# Fitting a nanobody to an aromatic patch on a DUF192 protein

This site posed a problem of shape more than charge. It consisted mostly of phenylalanines and leucines on loops, with few polar handles, so a binder had to bury greasy surface without crowding it. The target was a DUF192 domain-containing protein from Candidatus Pacearchaeota, possibly one domain of it.

Target sequence: MVVINHKGKKINIPAKKVSFFSTGLIFRTKNTKNLWFRNLPKGNFSLTSLFVFFPFLVLWLDEKNNVIDTRIAGPFKLSIKTKRIFSSIIEIPLNKRNIKIINFFVGKGNI

Starting nanobody: QVQLVESGGRLVQTGGSLRLSCAASGDVSSILATGWFRQAPGKEREFVAAILWSSGRTYYADSVAGRFTISRDNAKNTVALQMNSLKPEDTAIYYCAAVVGRPDSFRKAYWGQGTQVTVSS

Computed backbone of the complex, before any changes:
Amino acid sequence: MVVINHKGKKINIPAKKVSFFSTGLIFRTKNTKNLWFRNLPKGNFSLTSLFVFFPFLVLWLDEKNNVIDTRIAGPFKLSIKTKRIFSSIIEIPLNKRNIKIINFFVGKGNI
Amino acid sequence: QVQLVESGGRLVQTGGSLRLSCAASGDVSSILATGWFRQAPGKEREFVAAILWSSGRTYYADSVAGRFTISRDNAKNTVALQMNSLKPEDTAIYYCAAVVGRPDSFRKAYWGQGTQVTVSS
């Protein structure tokens, strides 16, 4: 569980804490756990979905766990970026388990 | 840095076979996975096959499953794509790609220059 803040609301995201050494979503099925890459070097460097076979929601977070950018990323993308400076990332597979989370960030317009 | 060099692309008849090779050099100890993508004229680059370096586990696109085999030679840092039962639809530039993991830059992807495969009827 990670508590994040988005537009004044606190949200609990079930996620596995992982390091930058993790292969992440590479070669996983879409039913794998949500991943929280924490304690990344502060910056705006890109990530890749190369060898990821399903779409996923990316949440970029600052050091206080505020959501500063969001994106649906497709499989096999070389570069997935934000212009914002971030400190951690949550990757959330687009699957049935995550439907409420995904709708909160992208589906309803009330966020 | 990682450099990837593909070889083996050529003209081949329908039903034929071809073996592509990808040689990795540079910081090869950081490679997590290597694979093949292809791009036909007027189409987007699409996934073909991949292999995880730690376990040797392989993955294939449905369009090539059963016809193509990816393999790795750990001693030579090379990855090969054996392509059998080739069809004109397999005509494309084939790109080797790798993902590396690093503490100082998170994850990066690298591509080779590509090798042309042409399957004639």
């Amino acid at each position: 569980m990670v508590v994040i803040n988005h537009k004044g609301k606190k949200i609990n995201i079930p996620a596995k804490k992982v390091s930058f050494f993790s292969t992440g979503l590479i070669f996983r099925t879409k039913n794998t756990k949500n991943l929280w890459f924490r304690n990344l070097p502060k910056g705006n460097f890109s990530l890749t979905s190369l060898f990821v076979f399903f779409p996923f929601l990316v949440l970029w977070l600052d050091e206080k766990n505020n959501v500063i950018d969001t994106r649906i990323a497709g499989p096999f993308k070389l570069s997935i970026k934000t212009k914002r400076i971030f400190s951690s990332i949550i990757e959330i597979p687009l699957n049935k388990r995550n439907i409420k989370i995904i709708n909160f960030f992208v589906g309803k317009g009330n966020i | 840095q990682v450099q990837l060099v593909e070889s083996g692309g050529r003209l081949v008849q329908t039903g034929g076979s071809l073996r592509l090779s990808c040689a990795a050099s540079g910081d090869v100890s950081s490679i997590l996975a290597t694979g093949w993508f292809r791009q036909a004229p007027g189409k987007e680059r699409e996934f073909v096959a991949a292999i995880l370096w730690s376990s040797g586990r392989t993955y294939y696109a449905d369009s090539v499953a059963g016809r193509f085999t990816i393999s790795r030679d750990n001693a030579k840092n090379t990855v090969a794509l054996q392509m059998n039962s080739l069809k004109p639809e397999d005509t494309a530039i084939y790109y080797c790609a790798a993902v590396v993991g690093r503490p100082d830059s998170f994850r990066k992807a690298y591509w080779g220059q590509g090798t042309q495969v042409t399957v004639s009827s």

All structures here were modelled, so read every effect on binding as a prediction, not a measurement. Numbering runs sequentially along each chain, without an antibody scheme. Each mutant was made from, and compared with, the best design so far: the incumbent.

## Mutant 1

Asparagine in place of the binder's Tyr59, in CDR2, strengthened the modelled interaction. The smaller amide still lay against target Phe27 and Phe53, and binder Arg57 now reached Phe27 too. Removing the ring may have let the loop settle closer. This became the incumbent.

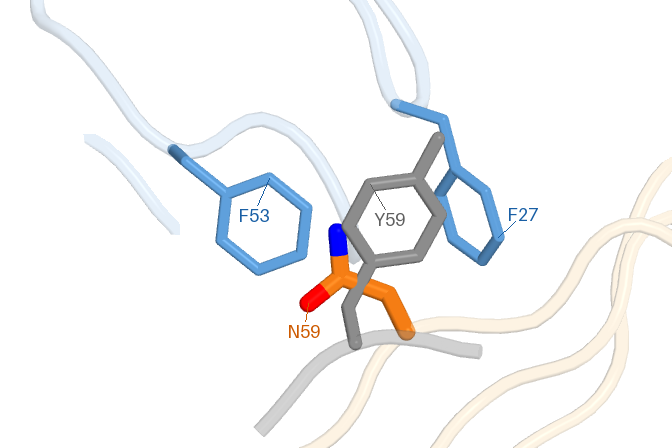
Tyr59 to asparagine beside target Phe27 and Phe53, with the old side chain gray, the new one orange and target residues blue. In every panel, a dashed line is a polar contact in that particular model; some don't hold up in repeat predictions, and the text doesn't count them.

## Mutant 2

The binder received phenylalanine in place of Ala50, isoleucine for Leu52, tyrosine for Ser105 and serine for Lys108. By the model, it was far less likely to bind. No reliable pose emerged. Binder Ala50 had sat against target Phe27 and Phe51, where a ring might not fit, though any of the mutations could have contributed.

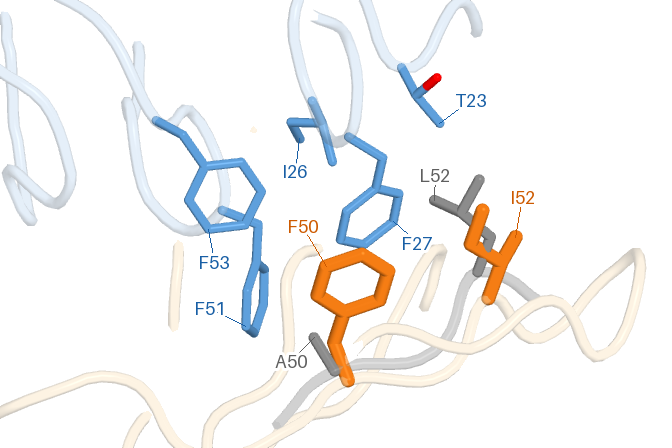
Ala50 to phenylalanine and Leu52 to isoleucine near target Phe27 and Phe51.

## Mutant 3

Tryptophan in place of binder Gly35, with tyrosine for Leu52, was computed to be highly unfavorable. The model could not place the nanobody with confidence. The glycine had grazed target Phe51 and the leucine had met target Phe27, so the added rings plausibly crowded both.

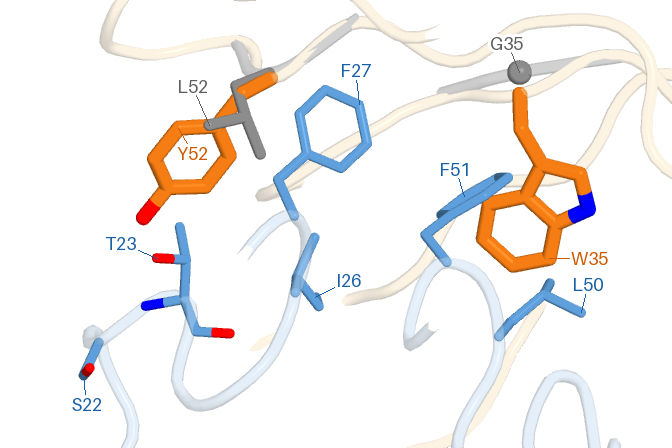
Gly35 to tryptophan and Leu52 to tyrosine, laid onto the earlier pose near target Phe27 and Phe51.

## Mutant 4

With aspartate in place of binder Thr58 and leucine for Pro103, the modelled interaction was essentially unchanged. Position 58 only brushed target Phe27 either way. The CDR3 leucine kept target Phe20 and added Pro41, but the pair brought no net benefit and was not kept.

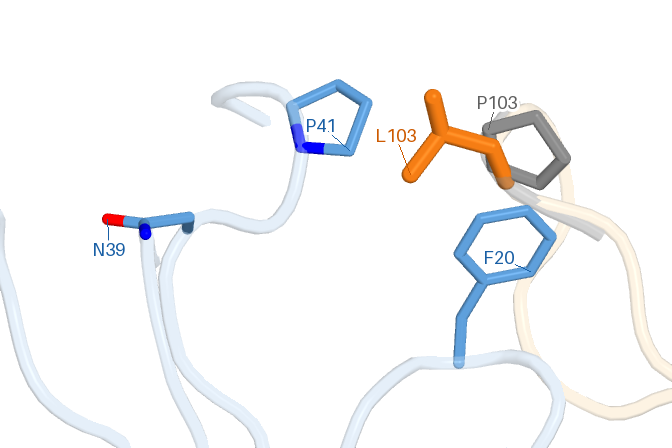
Pro103 to leucine near target Phe20 and Pro41.

## Mutant 5

Valine in place of binder Ala50, methionine for Ser105, leucine for Phe106 and lysine for Arg107 made the modelled interaction much weaker. Phe106 had occupied a pocket of target Phe20, Phe37, Leu40, Leu47 and Ile89; leucine no longer reached Ile89. The lysine kept a hydrogen bond to the backbone of target Ser22 but lost the one to Phe20. An underfilled pocket was one possible cause.

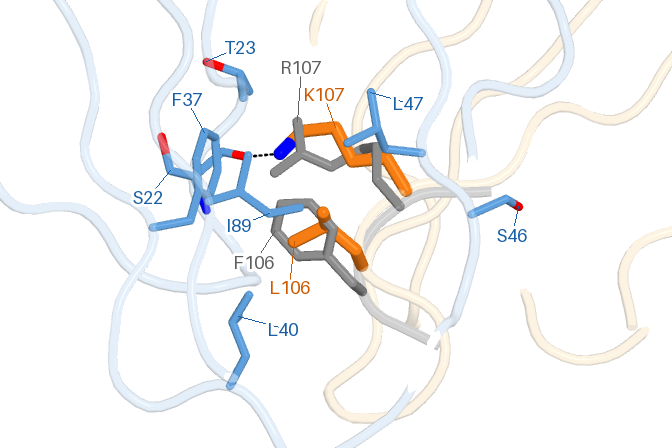
Phe106 to leucine and Arg107 to lysine among target Ser22, Phe37, Leu40, Leu47 and Ile89.

## Mutant 6

Threonine in place of binder Leu32, tyrosine for both Ala50 and Phe106, and isoleucine for Thr58 left binding far less likely in the model. No dependable pose remained. Another ring at position 50 and a hydroxyl in the greasy pocket around position 106 were both suspects.

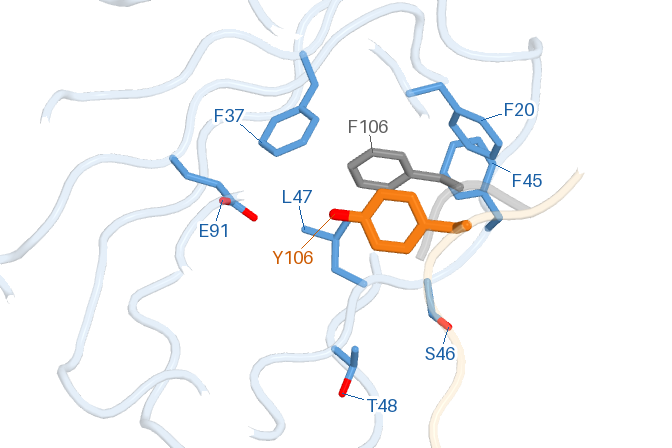
Phe106 to tyrosine near target Phe20, Phe37, Phe45 and Leu47.

## Mutant 7

This binder carried glutamate in place of Gly35, asparagine for Val99, histidine for Gly101 and glutamine for Arg107. The set was computed to be strongly unfavorable, and the pose became uncertain. Val99 had covered target Ile26, Thr48, Leu50 and Phe51. Polar groups there and at position 35 would probably have shed water without finding partners.

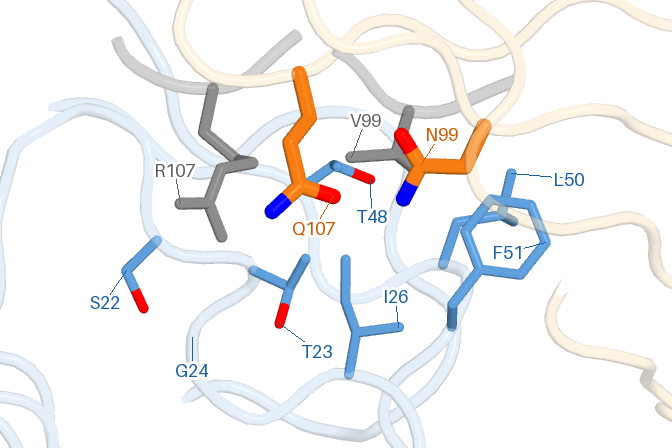
Val99 to asparagine and Arg107 to glutamine near target Ser22, Thr48, Leu50 and Phe51.

## Mutant 8

Isoleucine in place of binder Leu32 and tyrosine for Ala33, both in CDR1, sharply weakened the modelled interaction. No convincing complex formed. Ala33 had rested on target Phe51, perhaps with room for little more than a methyl group.

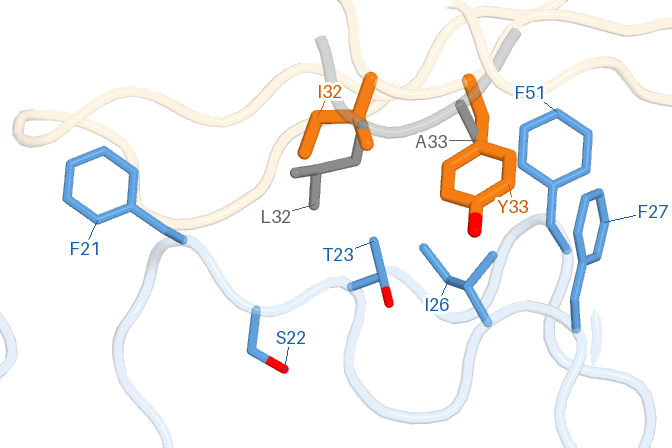
Leu32 to isoleucine and Ala33 to tyrosine near target Thr23, Phe27 and Phe51.

## Mutant 9

Alanine in place of binder Gly101 and threonine for Ser105 were together computed to be favorable. Position 101 still only skimmed target Phe20, and position 105 target Phe45 and Ser46. Elsewhere, binder Arg107 gained target Phe37 and binder Ala109 gained target Leu78. The extra methyls may have steadied CDR3, and both were carried forward.

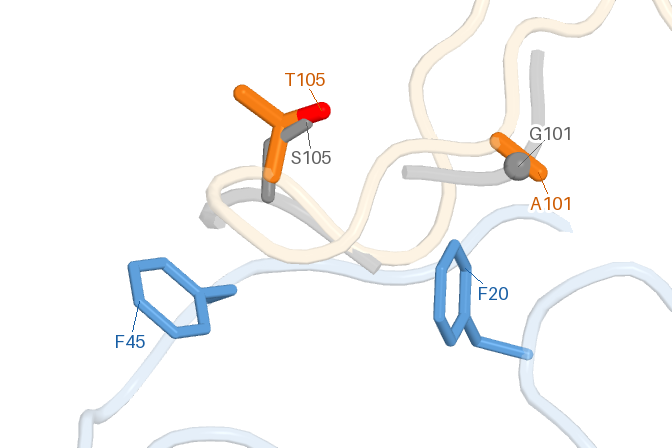
Gly101 to alanine and Ser105 to threonine near target Phe20 and Phe45.

## Mutant 10

Glycine in place of binder Ala109 made no real difference to predicted binding. Packing against target Thr48 and Leu78 gave way to a main-chain hydrogen bond with Leu78. Binder Ala97 gained target Leu50 and Phe51, while binder Arg57 lost its bond to the backbone of target Phe27. The trades apparently cancelled, and the incumbent stayed.

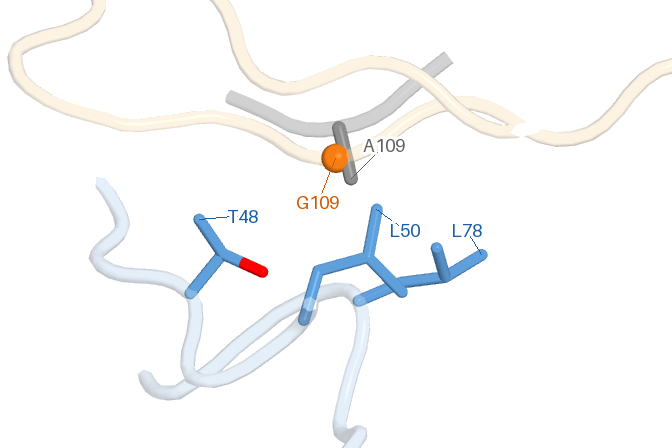
Ala109 to glycine beside target Thr48, Leu50 and Leu78.

## Mutant 11

With isoleucine in place of binder Leu52, tyrosine for Asn59, valine for Pro103 and aspartate for Ala109, the modelled interaction got far weaker. The restored tyrosine bonded to the backbone of target Phe27, but binder Arg57 lost hold of that residue. The aspartate lost target Thr48 and set a charge against target Leu78, probably a poor match.

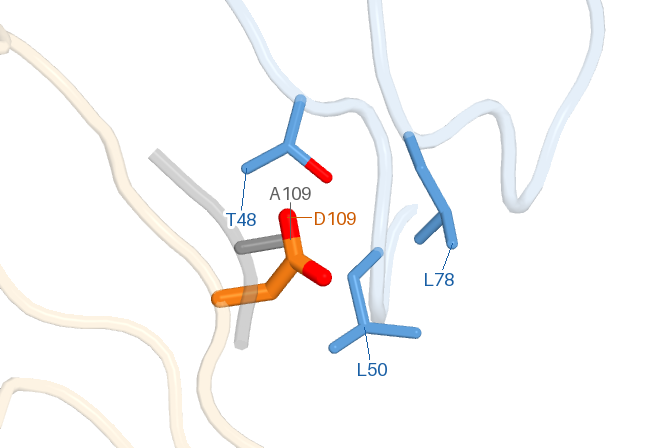
Ala109 to aspartate beside target Thr48, Leu50 and Leu78.

## Mutant 12

Alanine in place of binder Leu52, with tyrosine for Pro103, was much less likely to bind, by the model. The positions still touched target Phe27 and Phe20, respectively, though binder Ala109 slipped off target Thr48 and Leu78. These contacts did not readily explain so large a drop.

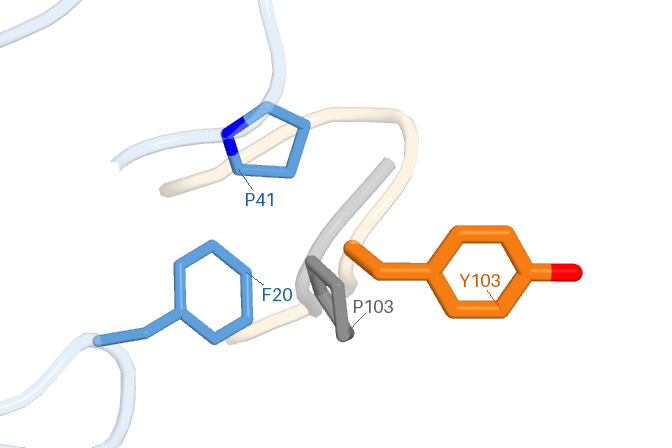
Pro103 to tyrosine near target Phe20 and Pro41.

## Mutant 13

Tryptophan in place of binder Leu52, glycine for Arg57, glutamine for Asn59 and lysine for Pro103 were computed to be very unfavorable. The tryptophan spread across target Thr23, Ile26 and Phe27, but positions 57 and 59 left Phe27, and the lysine traded target Phe20 for Phe21. Binder Phe106 also lost target Ile89, suggesting that the wider CDR2 contact came with a poorer CDR3 fit.

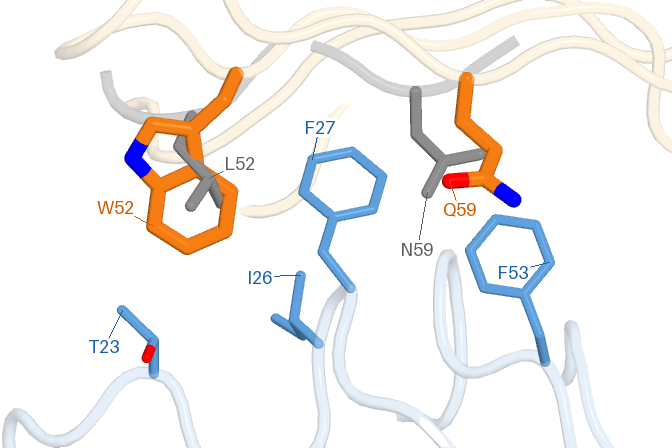
Leu52 to tryptophan and Asn59 to glutamine near target Ile26, Phe27 and Phe53.

## Mutant 14

Glutamine in place of both binder Leu32 and Ala101, serine for Leu52 and isoleucine for Pro103 weakened the modelled interaction. Gln101 bonded to the backbone of target Phe20, while binder Arg107 lost its own bond there and gained a salt bridge with target Glu91. Binder Phe106 again lost target Ile89, and binder Asn59 left target Phe27. New polar contacts seemingly could not repay the lost packing.

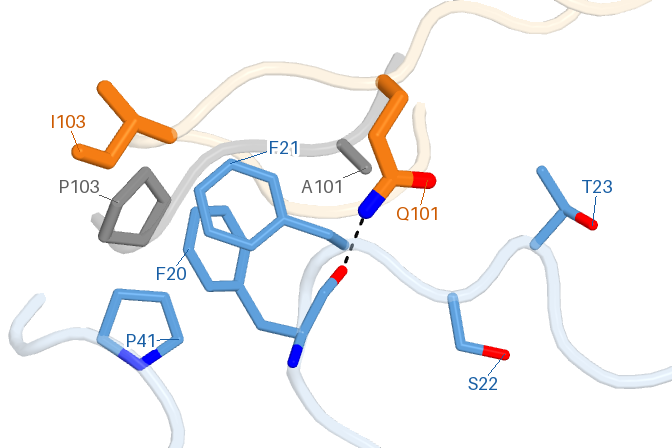
Ala101 to glutamine and Pro103 to isoleucine near target Phe20, Phe21 and Pro41.

## Mutant 15

The binder took glutamine in place of Leu32, tryptophan for Arg57, tyrosine for Thr105 and asparagine for Arg107, and became less likely to bind in the model. Arg107 had bonded to the backbone of target Phe20 and Ser22; asparagine, perhaps too short, held no lasting contact. The tryptophan only grazed target Phe27, and binder Pro103 came away from target Phe20.

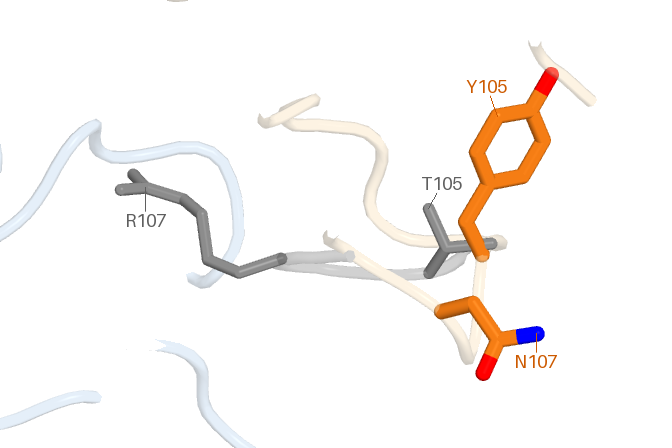
Arg107 to asparagine and Thr105 to tyrosine, with the old binder laid onto the new pose and no target residue close enough to draw.

## Mutant 16

Glycine in place of both binder Arg57 and Ala109, leucine for Pro103 and glutamate for Asp104 gave a stronger modelled interaction. The leucine added target Pro41 to Phe20, and binder Ala97 gained target Phe51. Both glycines gave up packing, and the glutamate merely brushed target Phe45. Leu103 and Gly109 had each appeared in a neutral mutant, so no single mutation could be credited. All four entered the incumbent.

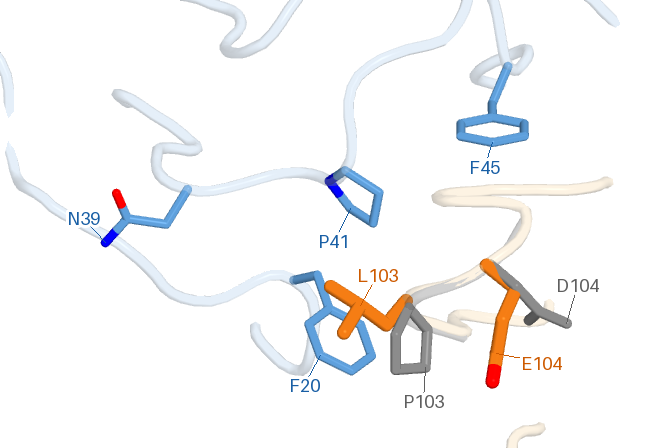
Pro103 to leucine and Asp104 to glutamate near target Phe20, Pro41 and Phe45.

## Mutant 17

Isoleucine in place of binder Gly35, leucine for Ala98, and valine for both Leu103 and Tyr110 were computed to be deeply unfavorable. The model found no trustworthy pose. Gly35 and Ala98 had lain just beside target Phe51, so even hydrophobic bulk may have been too much there.

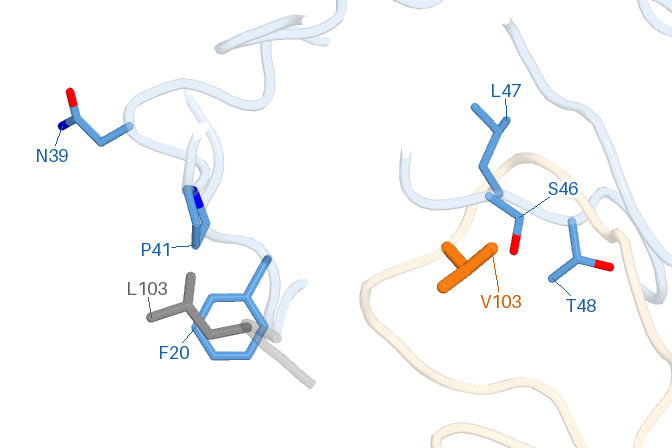
Leu103 to valine, laid onto the earlier pose near target Phe20 and Pro41.

## Mutant 18

Arginine in place of binder Gly35, leucine for Asn59, isoleucine for Leu103 and histidine for Arg107 greatly weakened the modelled interaction. Again the pose was unresolved. A long, charged side chain beside target Phe51 was a plausible cause, as was losing Arg107's bonds to the backbone of target Phe20 and Ser22.

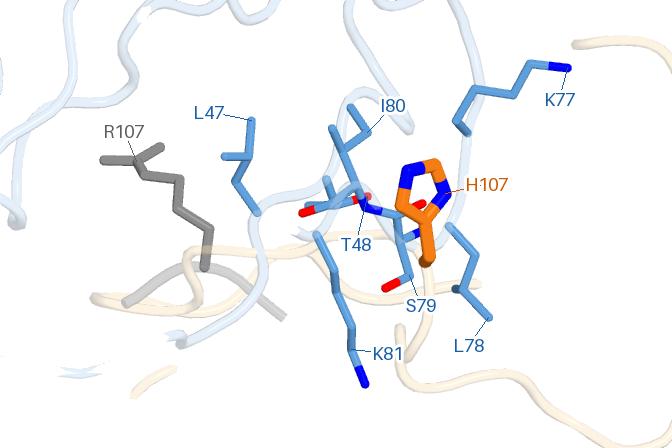
Arg107 to histidine, laid onto the earlier pose near target Leu47, Thr48 and Leu78.

## Mutant 19

With lysine in place of binder Arg102, phenylalanine for Leu103, serine for Thr105 and glutamine for Arg107, binding became more likely, by the model. The new ring added target Leu40 to Phe20 and Pro41. Glutamine gave up the arginine's packing but kept the bonds to the backbone of target Phe20 and Ser22. Binder Ala101 gained target Phe21 and binder Phe106 gained target Phe45, while positions 102 and 105 stayed peripheral. Fuller aromatic packing probably helped, and all four mutations were kept.

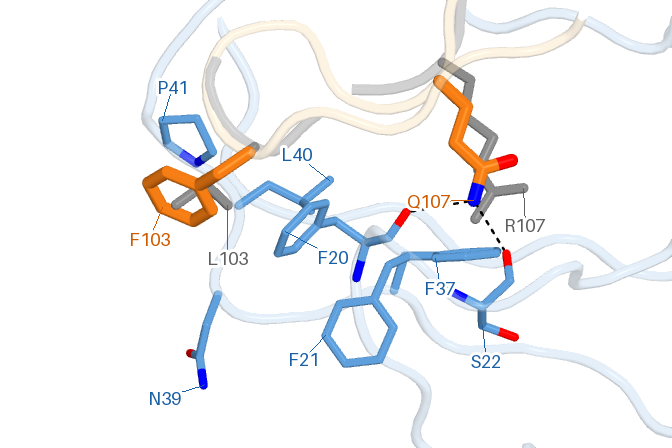
Leu103 to phenylalanine and Arg107 to glutamine near target Phe20, Ser22, Leu40 and Pro41.

## What this target wants

Mutant 19 was the best design overall, with a confidently modelled interface and far stronger predicted binding than the start. It differed from the starting binder at Gly57, Asn59, Ala101, Lys102, Phe103, Glu104, Gln107 and Gly109.

Final nanobody: QVQLVESGGRLVQTGGSLRLSCAASGDVSSILATGWFRQAPGKEREFVAAILWSSGGTNYADSVAGRFTISRDNAKNTVALQMNSLKPEDTAIYYCAAVVAKFESFQKGYWGQGTQVTVSS

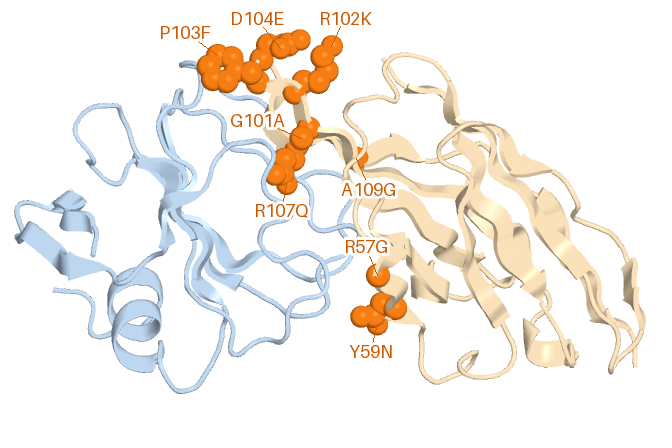
The final complex, with the target pale blue, the binder pale orange and side chains that differ from the start as orange spheres.

The predictions favored two hydrophobic contact areas. In CDR3, binder Phe106 filled the pocket of target Phe20, Phe37, Leu40, Phe45, Leu47 and Ile89, with binder Phe103 alongside on target Pro41. Binder position 107 was best served by a donor able to reach the backbone of target Phe20 and Ser22, whether arginine or glutamine.

In the other area, the binder's framework Phe37, Phe47 and Trp111, helped by Val99, covered target Leu50, Phe51, Phe53, Phe76 and Leu78. Around target Phe27 and Phe51, the predictions favored small binder residues at 33, 35 and 50, leucine at 52, and asparagine over tyrosine at 59.

They argued against enlarging those small residues, replacing binder Leu52 or Phe106, or putting polar side chains at binder position 99 or a charge at 109. Those mutations always came with others, so each warning remains an inference.